Student: The target is the catalytic-domain-containing protein of a resolvase/invertase-type recombinase from Actinomycetes. Its site is a largely helical surface, with hydrophobic side chains bordered by arginines and aspartates.

The target sequence is: MILPDSFCYSRFMRIGEAAAYLNMSVVGVRKAASEGRLPSRRTGSGQRVFDRTDLDAYLGRPPAPDKAPADRVEALYCRVSGSTGQESSLANQESMLRESASGAVYRVYKDRGSGLRETRAGLDRMLDDAAKGHFTVVRVVWRDRLARFGVAWIERYLSVVGVTVEVLREHGDKSLVEELMDDFMALLASFSGRFYRLRSKQNQRRLLDDAAARLEEG

The starting minibinder is: DEEEEEILENMLEAVEVPMMVVRHFYRHEVAESGGNLSPEDTAEYGHMYNTLEELADKIQAELDELRQ

Predicted starting complex, target first:
């Protein structure tokens, strides 16, 4: 799985590829498709093809709202821009989220941003706990509590580990600057991946050793 | 000066959030593969992380100079 790859969104698989992807027999895939449990399409030549998104949904990797309420476990995320004068804002965010909770609350994660370049310990911890399966949904009062920019990256990761994001109060449209920054970061990630695949194999070994060490830090 | 500082801070957050997420993706895929993530996938994560880290370092350096 690779971070942003717009080409993958339209990719289709034939029945043999789909069976391998699902770890099912071809007969099982055909039965699921004919019974309507697995969406499929036909090409102009009549071949049955499957969208990767539908295959992921069949494996139980859908984004909300397909999960039953009884399985719902919430993580609450609150953030302020970091002076001691903002305790009431954190408490207000937590109160709003708890009052509207529709399941068990696993944990409340809080960050006090200072405007400095530093990790957000609460967010970092929350992403770790999501990967461990401790909750099924992250709730925030406003979307920009997760981040002012790059929220889509967080949402994509959470989706991969089976966690959805719910926002209590929807903002209007993003500002032009916010949209531009999100698009720029998506483009950068796409070019970084494409650029690496064009490099020589000799450079790949050095980069692999360096990258693995950096990714395992912290 | 304050407008420039705010722009640089916004750019830094826009880079640092993806850096955190790439690290989590990497850790998750390593765990799912039992330590057997392919060299190609490892290199792709590393390239993304290194590129973002270099950019973040440059933005931070501009912020540090602005704030002296």
């Amino acid at each position: 799985m690779i971070l942003p790859d717009s080409f993958c969104y339209s990719r289709f698989m034939r029945i043999g590829e789909a069976a391998a992807y699902l770890n099912m027999s071809v007969v099982g895939v055909r039965k699921a498709a004919s019974e309507g449990r697995l969406p499929s399409r036909r090409t102009g030549s009549g071949q049955r093809v499957f969208d990767r998104t539908d295959l992921d949904a069949y494996l139980g990797r859908p984004p909300a709202p397909d999960k039953a309420p009884a399985d719902r476990v919430e993580a609450l995320y609150c953030r302020v821009s970091g002076s001691t004068g903002q305790e009431s804002s954190l408490a207000n965010q937590e109160s709003m989220l708890r009052e509207s909770a529709s399941g068990a609350v696993y944990r409340v994660y809080k960050d006090r941003g200072s405007g400095l370049r530093e990790t957000r310990a609460g967010l970092d911890r929350m992403l770790d706990d999501a990967a461990k399966g401790h909750f099924t949904v992250v709730r925030v009062v406003w979307r920009d509590r997760l981040a002012r920019f790059g929220v889509a990256w967080i949402e994509r990761y959470l989706s991969v580990v089976g966690v959805t994001v719910e926002v209590l109060r929807e903002h209007g449209d993003k500002s032009l600057v916010e949209e531009l920054m999100d698009d720029f970061m998506a483009l950068l990630a796409s070019f970084s991946g494409r650029f690496y695949r064009l490099r020589s194999k000799q450079n790949q070994r050095r980069l692999l050793d360096d990258a693995a060490a950096r990714l395992e830090e912290g | 000066d304050e407008e420039e500082e705010e722009i640089l801070e916004n750019m830094l957050e826009a880079v640092e959030v993806p850096m955190m997420v790439v690290r989590h993706f990497y850790r998750h895929e390593v765990a799912e593969s039992g330590g057997n993530l392919s060299p190609e996938d490892t290199a792709e994560y590393g390239h993304m992380y290194n590129t973002l880290e270099e950019l973040a370092d440059k933005i931070q350096a501009e912020l540090d100079e602005l704030r002296q």

How do they meet?

Tutor: The binder's first helix lies across target Phe149, Trp153 and Tyr157, while its second adds peripheral contacts. The binder has 68 residues, so higher numbers belong to the target, and lower ones to the binder unless marked. All structures here are model-generated, and the binding effects are predicted from them, not measured.

Student: Round one tries p.Ala14Gly, p.Pro18Ala, p.Arg27Lys and p.Glu53Ala. Ala14 rests on target Phe149 and Pro18 on Trp153 and Met185, while Arg27 grazes Asp128 and Glu53 grazes Arg117. What happens?

Tutor: Predicted affinity is about unchanged, so the starting design remains the incumbent, the best so far. The binder shifts and Lys27 forms a salt bridge with Asp128, but Gly14 and Ala18 pack less and Ala53 loses contact. Gains and losses may cancel.

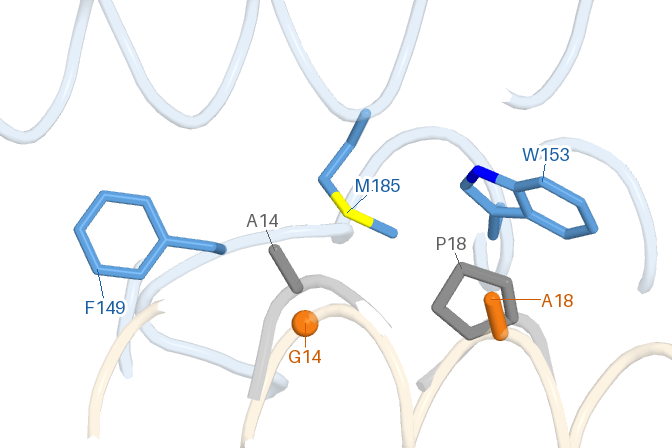
An overlay shows p.Pro18Ala and p.Ala14Gly near Phe149, Trp153 and Met185, with old side chains gray, new ones orange and target residues blue. Here and below, any dashes link polar atoms that lie close in one sampled model; the text goes by what most predictions agree on, which may be fewer bonds.

Student: Round two brings p.Phe25Leu, p.His28Phe and p.Asp41Ile. Phe25 touches target Arg156, Tyr157 and Val160, His28 touches Val161, and Asp41 has no lasting partner.

Tutor: This ranks better and becomes the incumbent. Leu25 keeps Tyr157 and Val160, Phe28 spreads over Ala131, Val160 and Val161, and Ile41 stays unengaged. Phenylalanine probably suits that nonpolar patch better than histidine, though its contribution is not isolated.

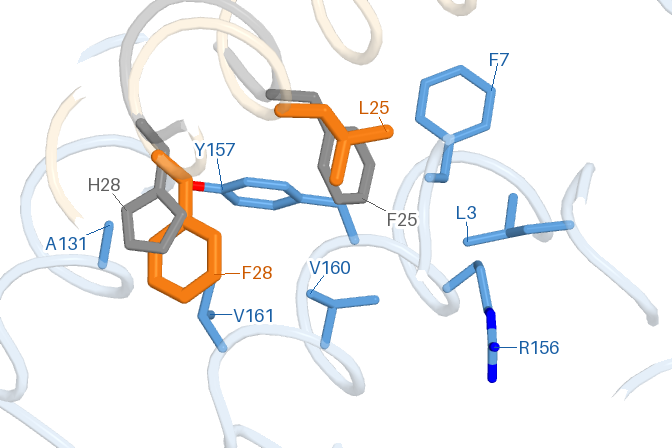
Substitutions p.Phe25Leu and p.His28Phe appear beside target Ala131, Tyr157, Val160 and Val161.

Student: What about p.His24Asn, p.Glu29Lys, p.Ile41Leu and p.Leu55Phe in round three? His24 hydrogen-bonds to target Asp124 and nestles against Leu127, Asp128 and Tyr157. Of the others, only Leu55 brushes the target, at Phe184 and Leu188.

Tutor: The predicted effect is negative. Asn24 keeps the hydrogen bond but loses packing against both aspartates, and the other new residues make no stable contact. The histidine ring may supply shape as well as polarity.

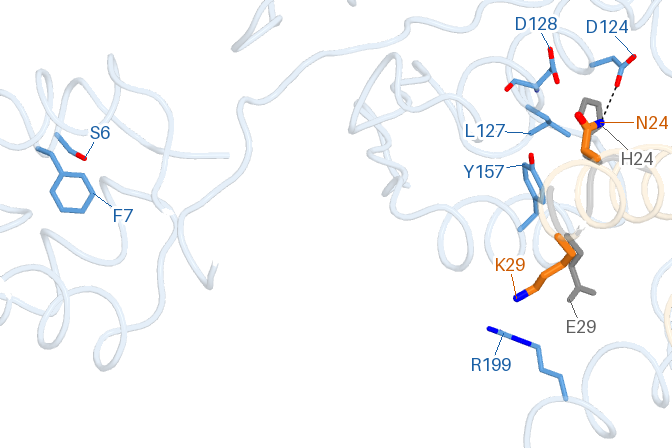
Here p.His24Asn and p.Glu29Lys are drawn with target Asp124, Leu127, Asp128 and Tyr157.

Student: Round four combines p.Pro18Leu, p.His24Met and p.Thr51Met. Pro18 still meets Trp153 and Met185, His24 holds Asp124, and Thr51 lacks a steady partner.

Tutor: It scores far below the incumbent. No reliable placement emerges, so contacts cannot explain the drop, although methionine is a poor replacement for a hydrogen-bonding ring.

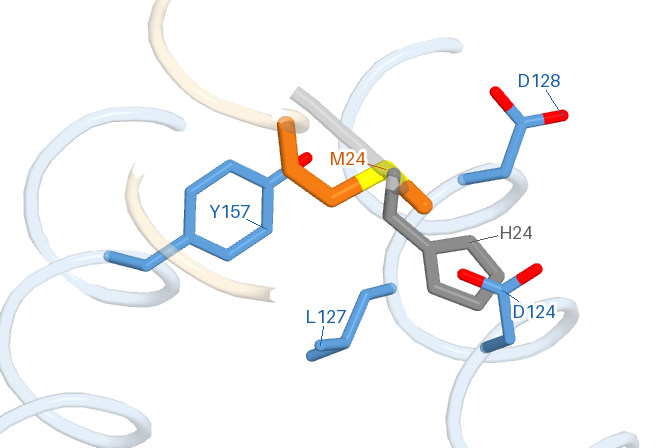
Target Asp124, Leu127, Asp128 and Tyr157 surround p.His24Met.

Student: Round five has p.Ile7Leu, p.Glu13Asp, p.Pro18Ala and p.Arg27Lys. Glu13 pairs with target Arg120 and hydrogen-bonds to the Arg148 backbone, Pro18 meets Trp153 and Met185, and Ile7 and Arg27 are unengaged.

Tutor: Predicted affinity is higher, and all four carry forward. Asp13 keeps the salt bridge but loses the backbone bond and approaches the like-charged Glu118. Ala18 retains Trp153, while Leu7 brushes Met181 and Lys27 brushes Asp128. These contacts do not clearly explain the gain.

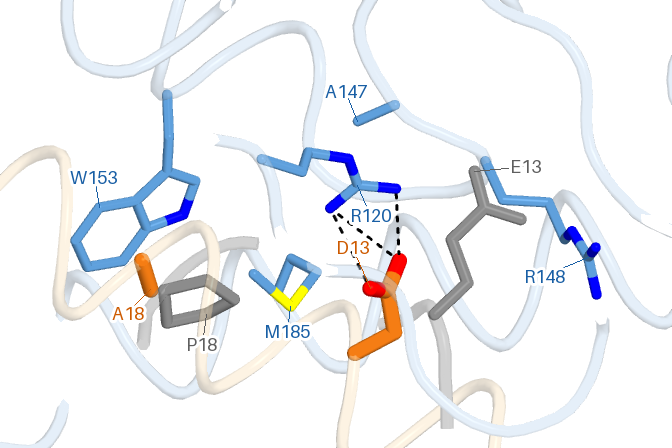
This view places p.Glu13Asp and p.Pro18Ala among target Arg120, Arg148, Trp153 and Met185.

Student: Round six makes p.Leu7Ile, p.Val15Thr, p.Glu16Leu and p.Arg23Lys. Leu7 grazes Met181, Val15 leans on Phe184, Glu16 grazes Arg117, and Arg23 pairs with Asp124 and touches Gly218.

Tutor: The set is computed to be favorable and becomes the incumbent. Ile7 and Thr15 touch only lightly, and Lys23 disengages. As the binder shifts, Leu16 settles on Arg117, Asn10 on Arg148, Ala14 on Phe149 and Val17 on Leu123. That packing may outweigh the salt bridge and other contacts lost.

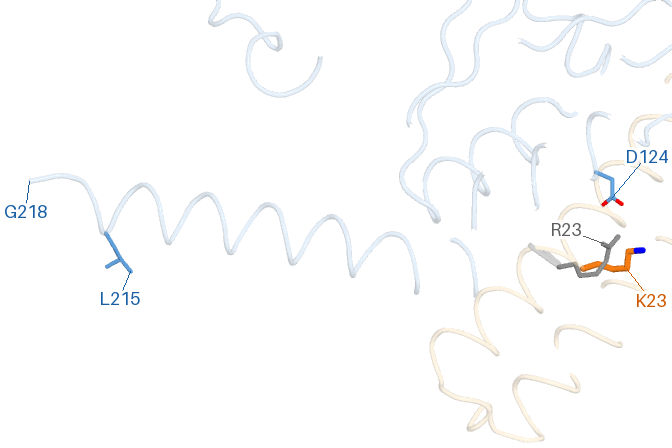
Substitution p.Arg23Lys is shown with target Asp124, Leu215 and Gly218.

Student: Round seven tries p.Asn10Glu, p.Asp13Ser, p.Ala18Trp and p.Ala56Tyr. Asn10 contacts Arg148 and Phe149, Asp13 pairs with Arg120, Ala18 meets Trp153, and Ala56 skims Arg117.

Tutor: It ranks far worse, despite a Glu10 salt bridge to Arg148 and a Ser13 hydrogen bond to Glu118. The Arg120 pairing disappears, and Leu16 leaves Arg117. Trp18 still meets Trp153, but its bulk may be what displaces the binder.

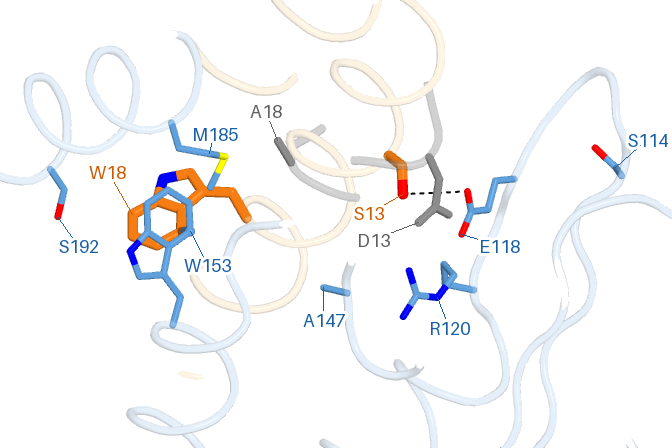
Target Glu118, Arg120, Trp153 and Met185 frame p.Ala18Trp and p.Asp13Ser.

Student: And round eight, with p.Ala18Leu, p.Phe28Ile and p.Asp57Glu? Ala18 sits on Trp153, Phe28 covers Val160 and Val161, and Asp57 pairs with Arg117.

Tutor: Predicted affinity is much lower. Leu18 adds Met185, but the binder moves, Ile28 trades Val160 for Tyr157, and Glu57 loses the salt bridge. Crowding at position 18 or either loss could be responsible.

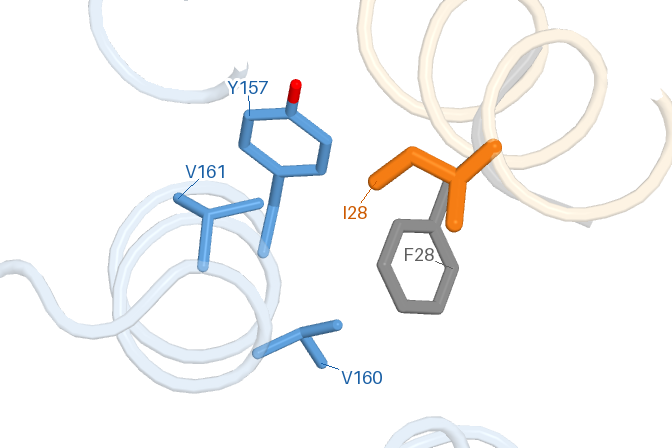
An overlay shows p.Phe28Ile against target Tyr157, Val160 and Val161.

Student: Round nine uses p.Ile7Val, p.Ala18Met and p.Met48Leu. Ile7 brushes Phe149, Val177 and Met181, Ala18 touches Trp153, and Met48 rests on Ser192.

Tutor: The predicted effect is strongly negative. Met18 reaches Trp153, Met185 and Leu188, yet the shifted binder loses Met11's packing on Met181. Val7 disengages and Leu48 makes only glancing contact. Extra reach at position 18 may cost fit elsewhere.

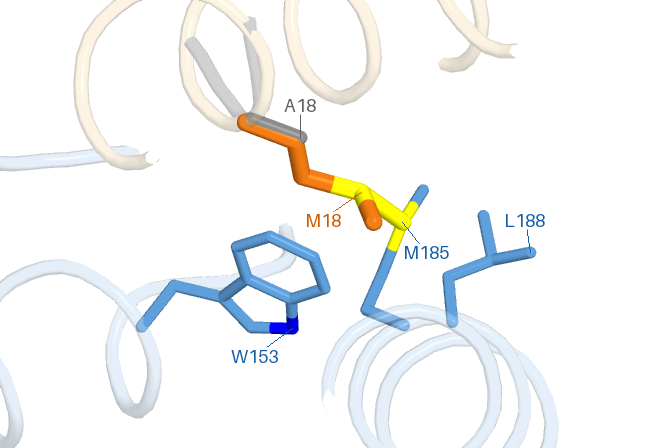
Superposed binders show p.Ala18Met near target Trp153, Met185 and Leu188.

Student: Round ten introduces p.Asn10Phe, p.Leu16Val, p.Val17Ala and p.His24Phe. Asn10 meets Arg148 and Phe149, Leu16 meets Arg117, Val17 lies against Leu123 and Ile154, and His24 bonds to Asp124.

Tutor: This is computed to be highly unfavorable, and its placement is too uncertain to read contacts from. Plausibly, the smaller residues give up hydrophobic packing, while Phe24 offers a ring without histidine's hydrogen bonds.

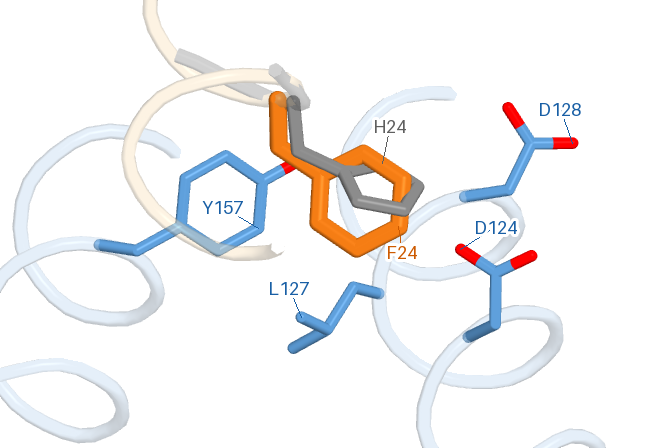
Laid onto the incumbent's pose, p.His24Phe appears with target Asp124, Leu127, Asp128 and Tyr157.

Student: Round eleven makes p.Asn10Ala, p.Val21Phe, p.Phe28Tyr and p.Leu52Val. Asn10 touches Arg148 and Phe149, Val21 touches Trp153 and Ile154, Phe28 covers Val160 and Val161, and Leu52 skims Trp153 and Leu188.

Tutor: The variant ranks far worse, with no dependable binding geometry. Phenylalanine might be too large for Val21's space, but that is conjecture.

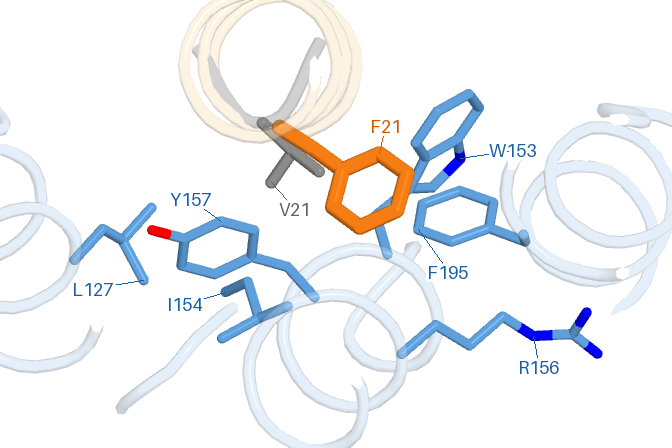
Substitution p.Val21Phe is placed on the incumbent's pose beside target Trp153, Ile154 and Tyr157.

Student: How does round twelve fare, with p.Ile7Val, p.Val22Ile, p.Leu25Phe and p.Ala56Gln? Val22 meets Trp153, and Leu25 meets Tyr157, Phe195 and Leu198. Ile7 skims the Met181 area, and Ala56 skims Arg117.

Tutor: It scores far below the incumbent. Val7 disengages, Ile22 keeps Trp153, and Gln56 hydrogen-bonds to Arg117. Phe25 contacts Arg156, Tyr157 and Val160, while Val17 leaves Leu123 and His24 loses packing on Asp124. The larger side chains may push the helix out of place.

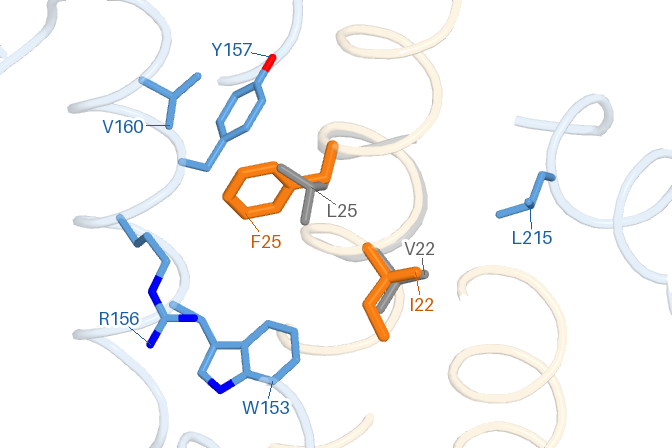
An overlay shows p.Leu25Phe and p.Val22Ile with target Trp153, Arg156, Tyr157 and Val160.

Student: Round thirteen brings p.Ile7Trp, p.His24Met, p.Glu29Trp and p.Gln60His. Ile7 has its light contacts around Met181, His24 bonds to Asp124, Glu29 pairs with Arg194, and Gln60 is unengaged.

Tutor: Predicted affinity is far lower, and no trustworthy arrangement is found. Removing the polar partners of Asp124 and Arg194 is one possible cause.

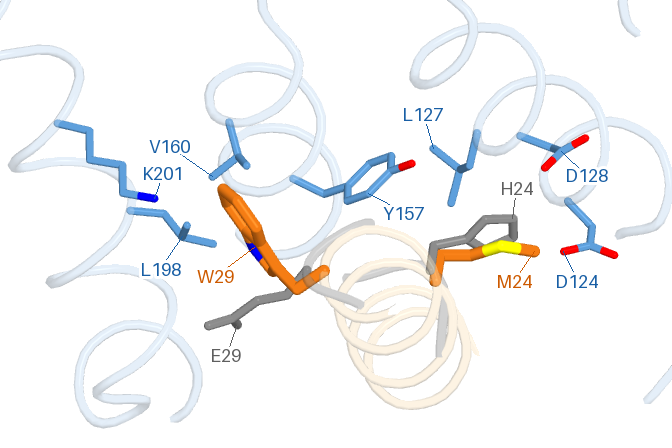
On the incumbent's pose, p.His24Met and p.Glu29Trp are drawn with target Asp124, Tyr157 and Leu198.

Student: Round fourteen tries p.Ala18Tyr, p.Met20Tyr, p.Leu25Tyr and p.Tyr45Gln. Ala18 touches Trp153, and Met20 spans Arg120, Leu123, Asp124 and Leu127. Leu25 meets Tyr157, Phe195 and Leu198, and Tyr45 leans on Arg194.

Tutor: The combination is computed to be very unfavorable. Tyr18 and Tyr25 reach the target's Leu3 and Phe7 respectively, Tyr20 loses both leucines, and Gln45 disengages. The added rings probably keep the helix from seating as before.

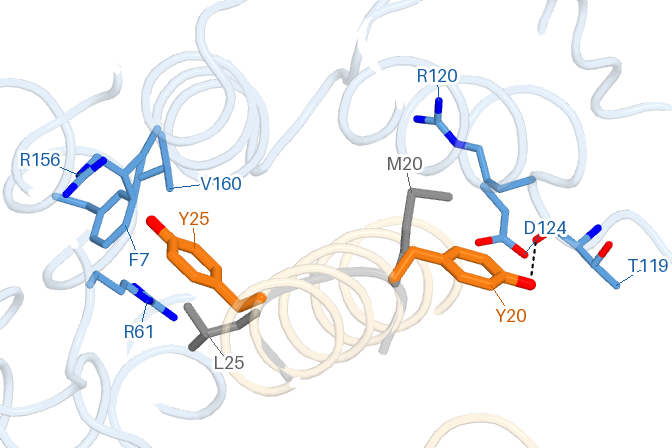
Superposed binders show p.Leu25Tyr and p.Met20Tyr near target Phe7, Arg120, Asp124 and Val160.

Student: Round fifteen has p.Asp13Asn, p.Met20Arg, p.Phe28Tyr and p.Ile41Leu. Asp13 pairs with Arg120, Met20 covers the Leu123 and Leu127 patch, Phe28 covers Val160 and Val161, and Ile41 grazes Arg194.

Tutor: It ranks much worse. In a shifted pose, Arg20 gains a salt bridge to Asp124 but leaves Leu127, and Asn13 loses Arg120. Tyr28 keeps both valines, and Leu41 brushes Phe195. The new charge pair apparently cannot make up for the losses.

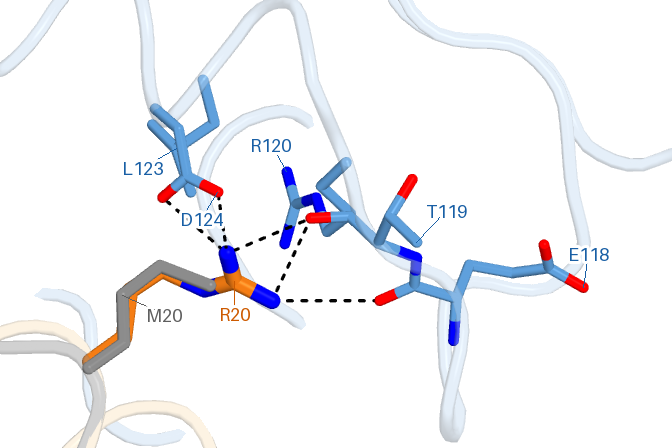
An overlay places p.Met20Arg beside target Thr119, Arg120, Leu123 and Asp124.

Student: Which design is best overall?

Tutor: The round-six design, which builds on rounds two and five, ranks far better than the start. Its sequence is: DEEEEEILENMLDATLVAMMVVKHLYKFEVAESGGNLSPEITAEYGHMYNTLEELADKIQAELDELRQ

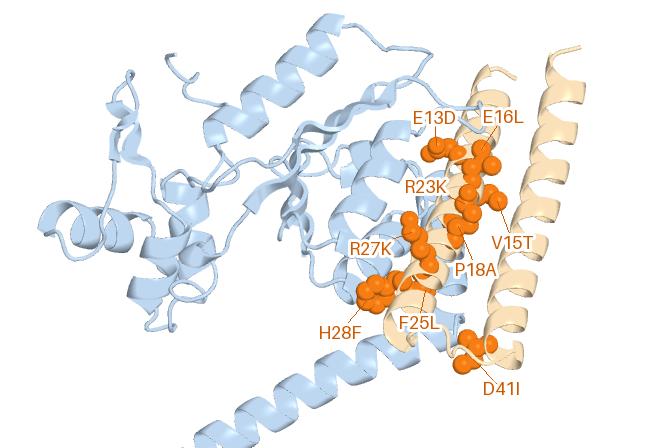
The whole final complex shows the target in pale blue and the binder in pale orange, with side chains differing from the start as orange spheres.

Student: What does this target want from a binder?

Tutor: Substitutions always come in groups here, so individual preferences are inferences. The predictions favor a first helix with a compact hydrophobic face: Ala14 on Phe149, Val17 on Leu123 and Ile154, and Ala18, Val21 and Val22 around Trp153. Larger nonpolar residues flank it, with Met11 on Met181, Leu16 on Arg117, Met20 on Leu127, Leu25 on Tyr157, and Phe28 on Val160 and Val161.

They also favor a hydrogen-bonding histidine at 24, Asn10 against Arg148, and complementary charges at the edges: Asp13 with Arg120, Lys27 with Asp128, Glu29 with Arg194, and Asp57 with Arg117. They disfavor sets that put bulk at 18, put aromatic rings at 20, 21 or 25, replace His24, or neutralize position 13, even when new contacts appear.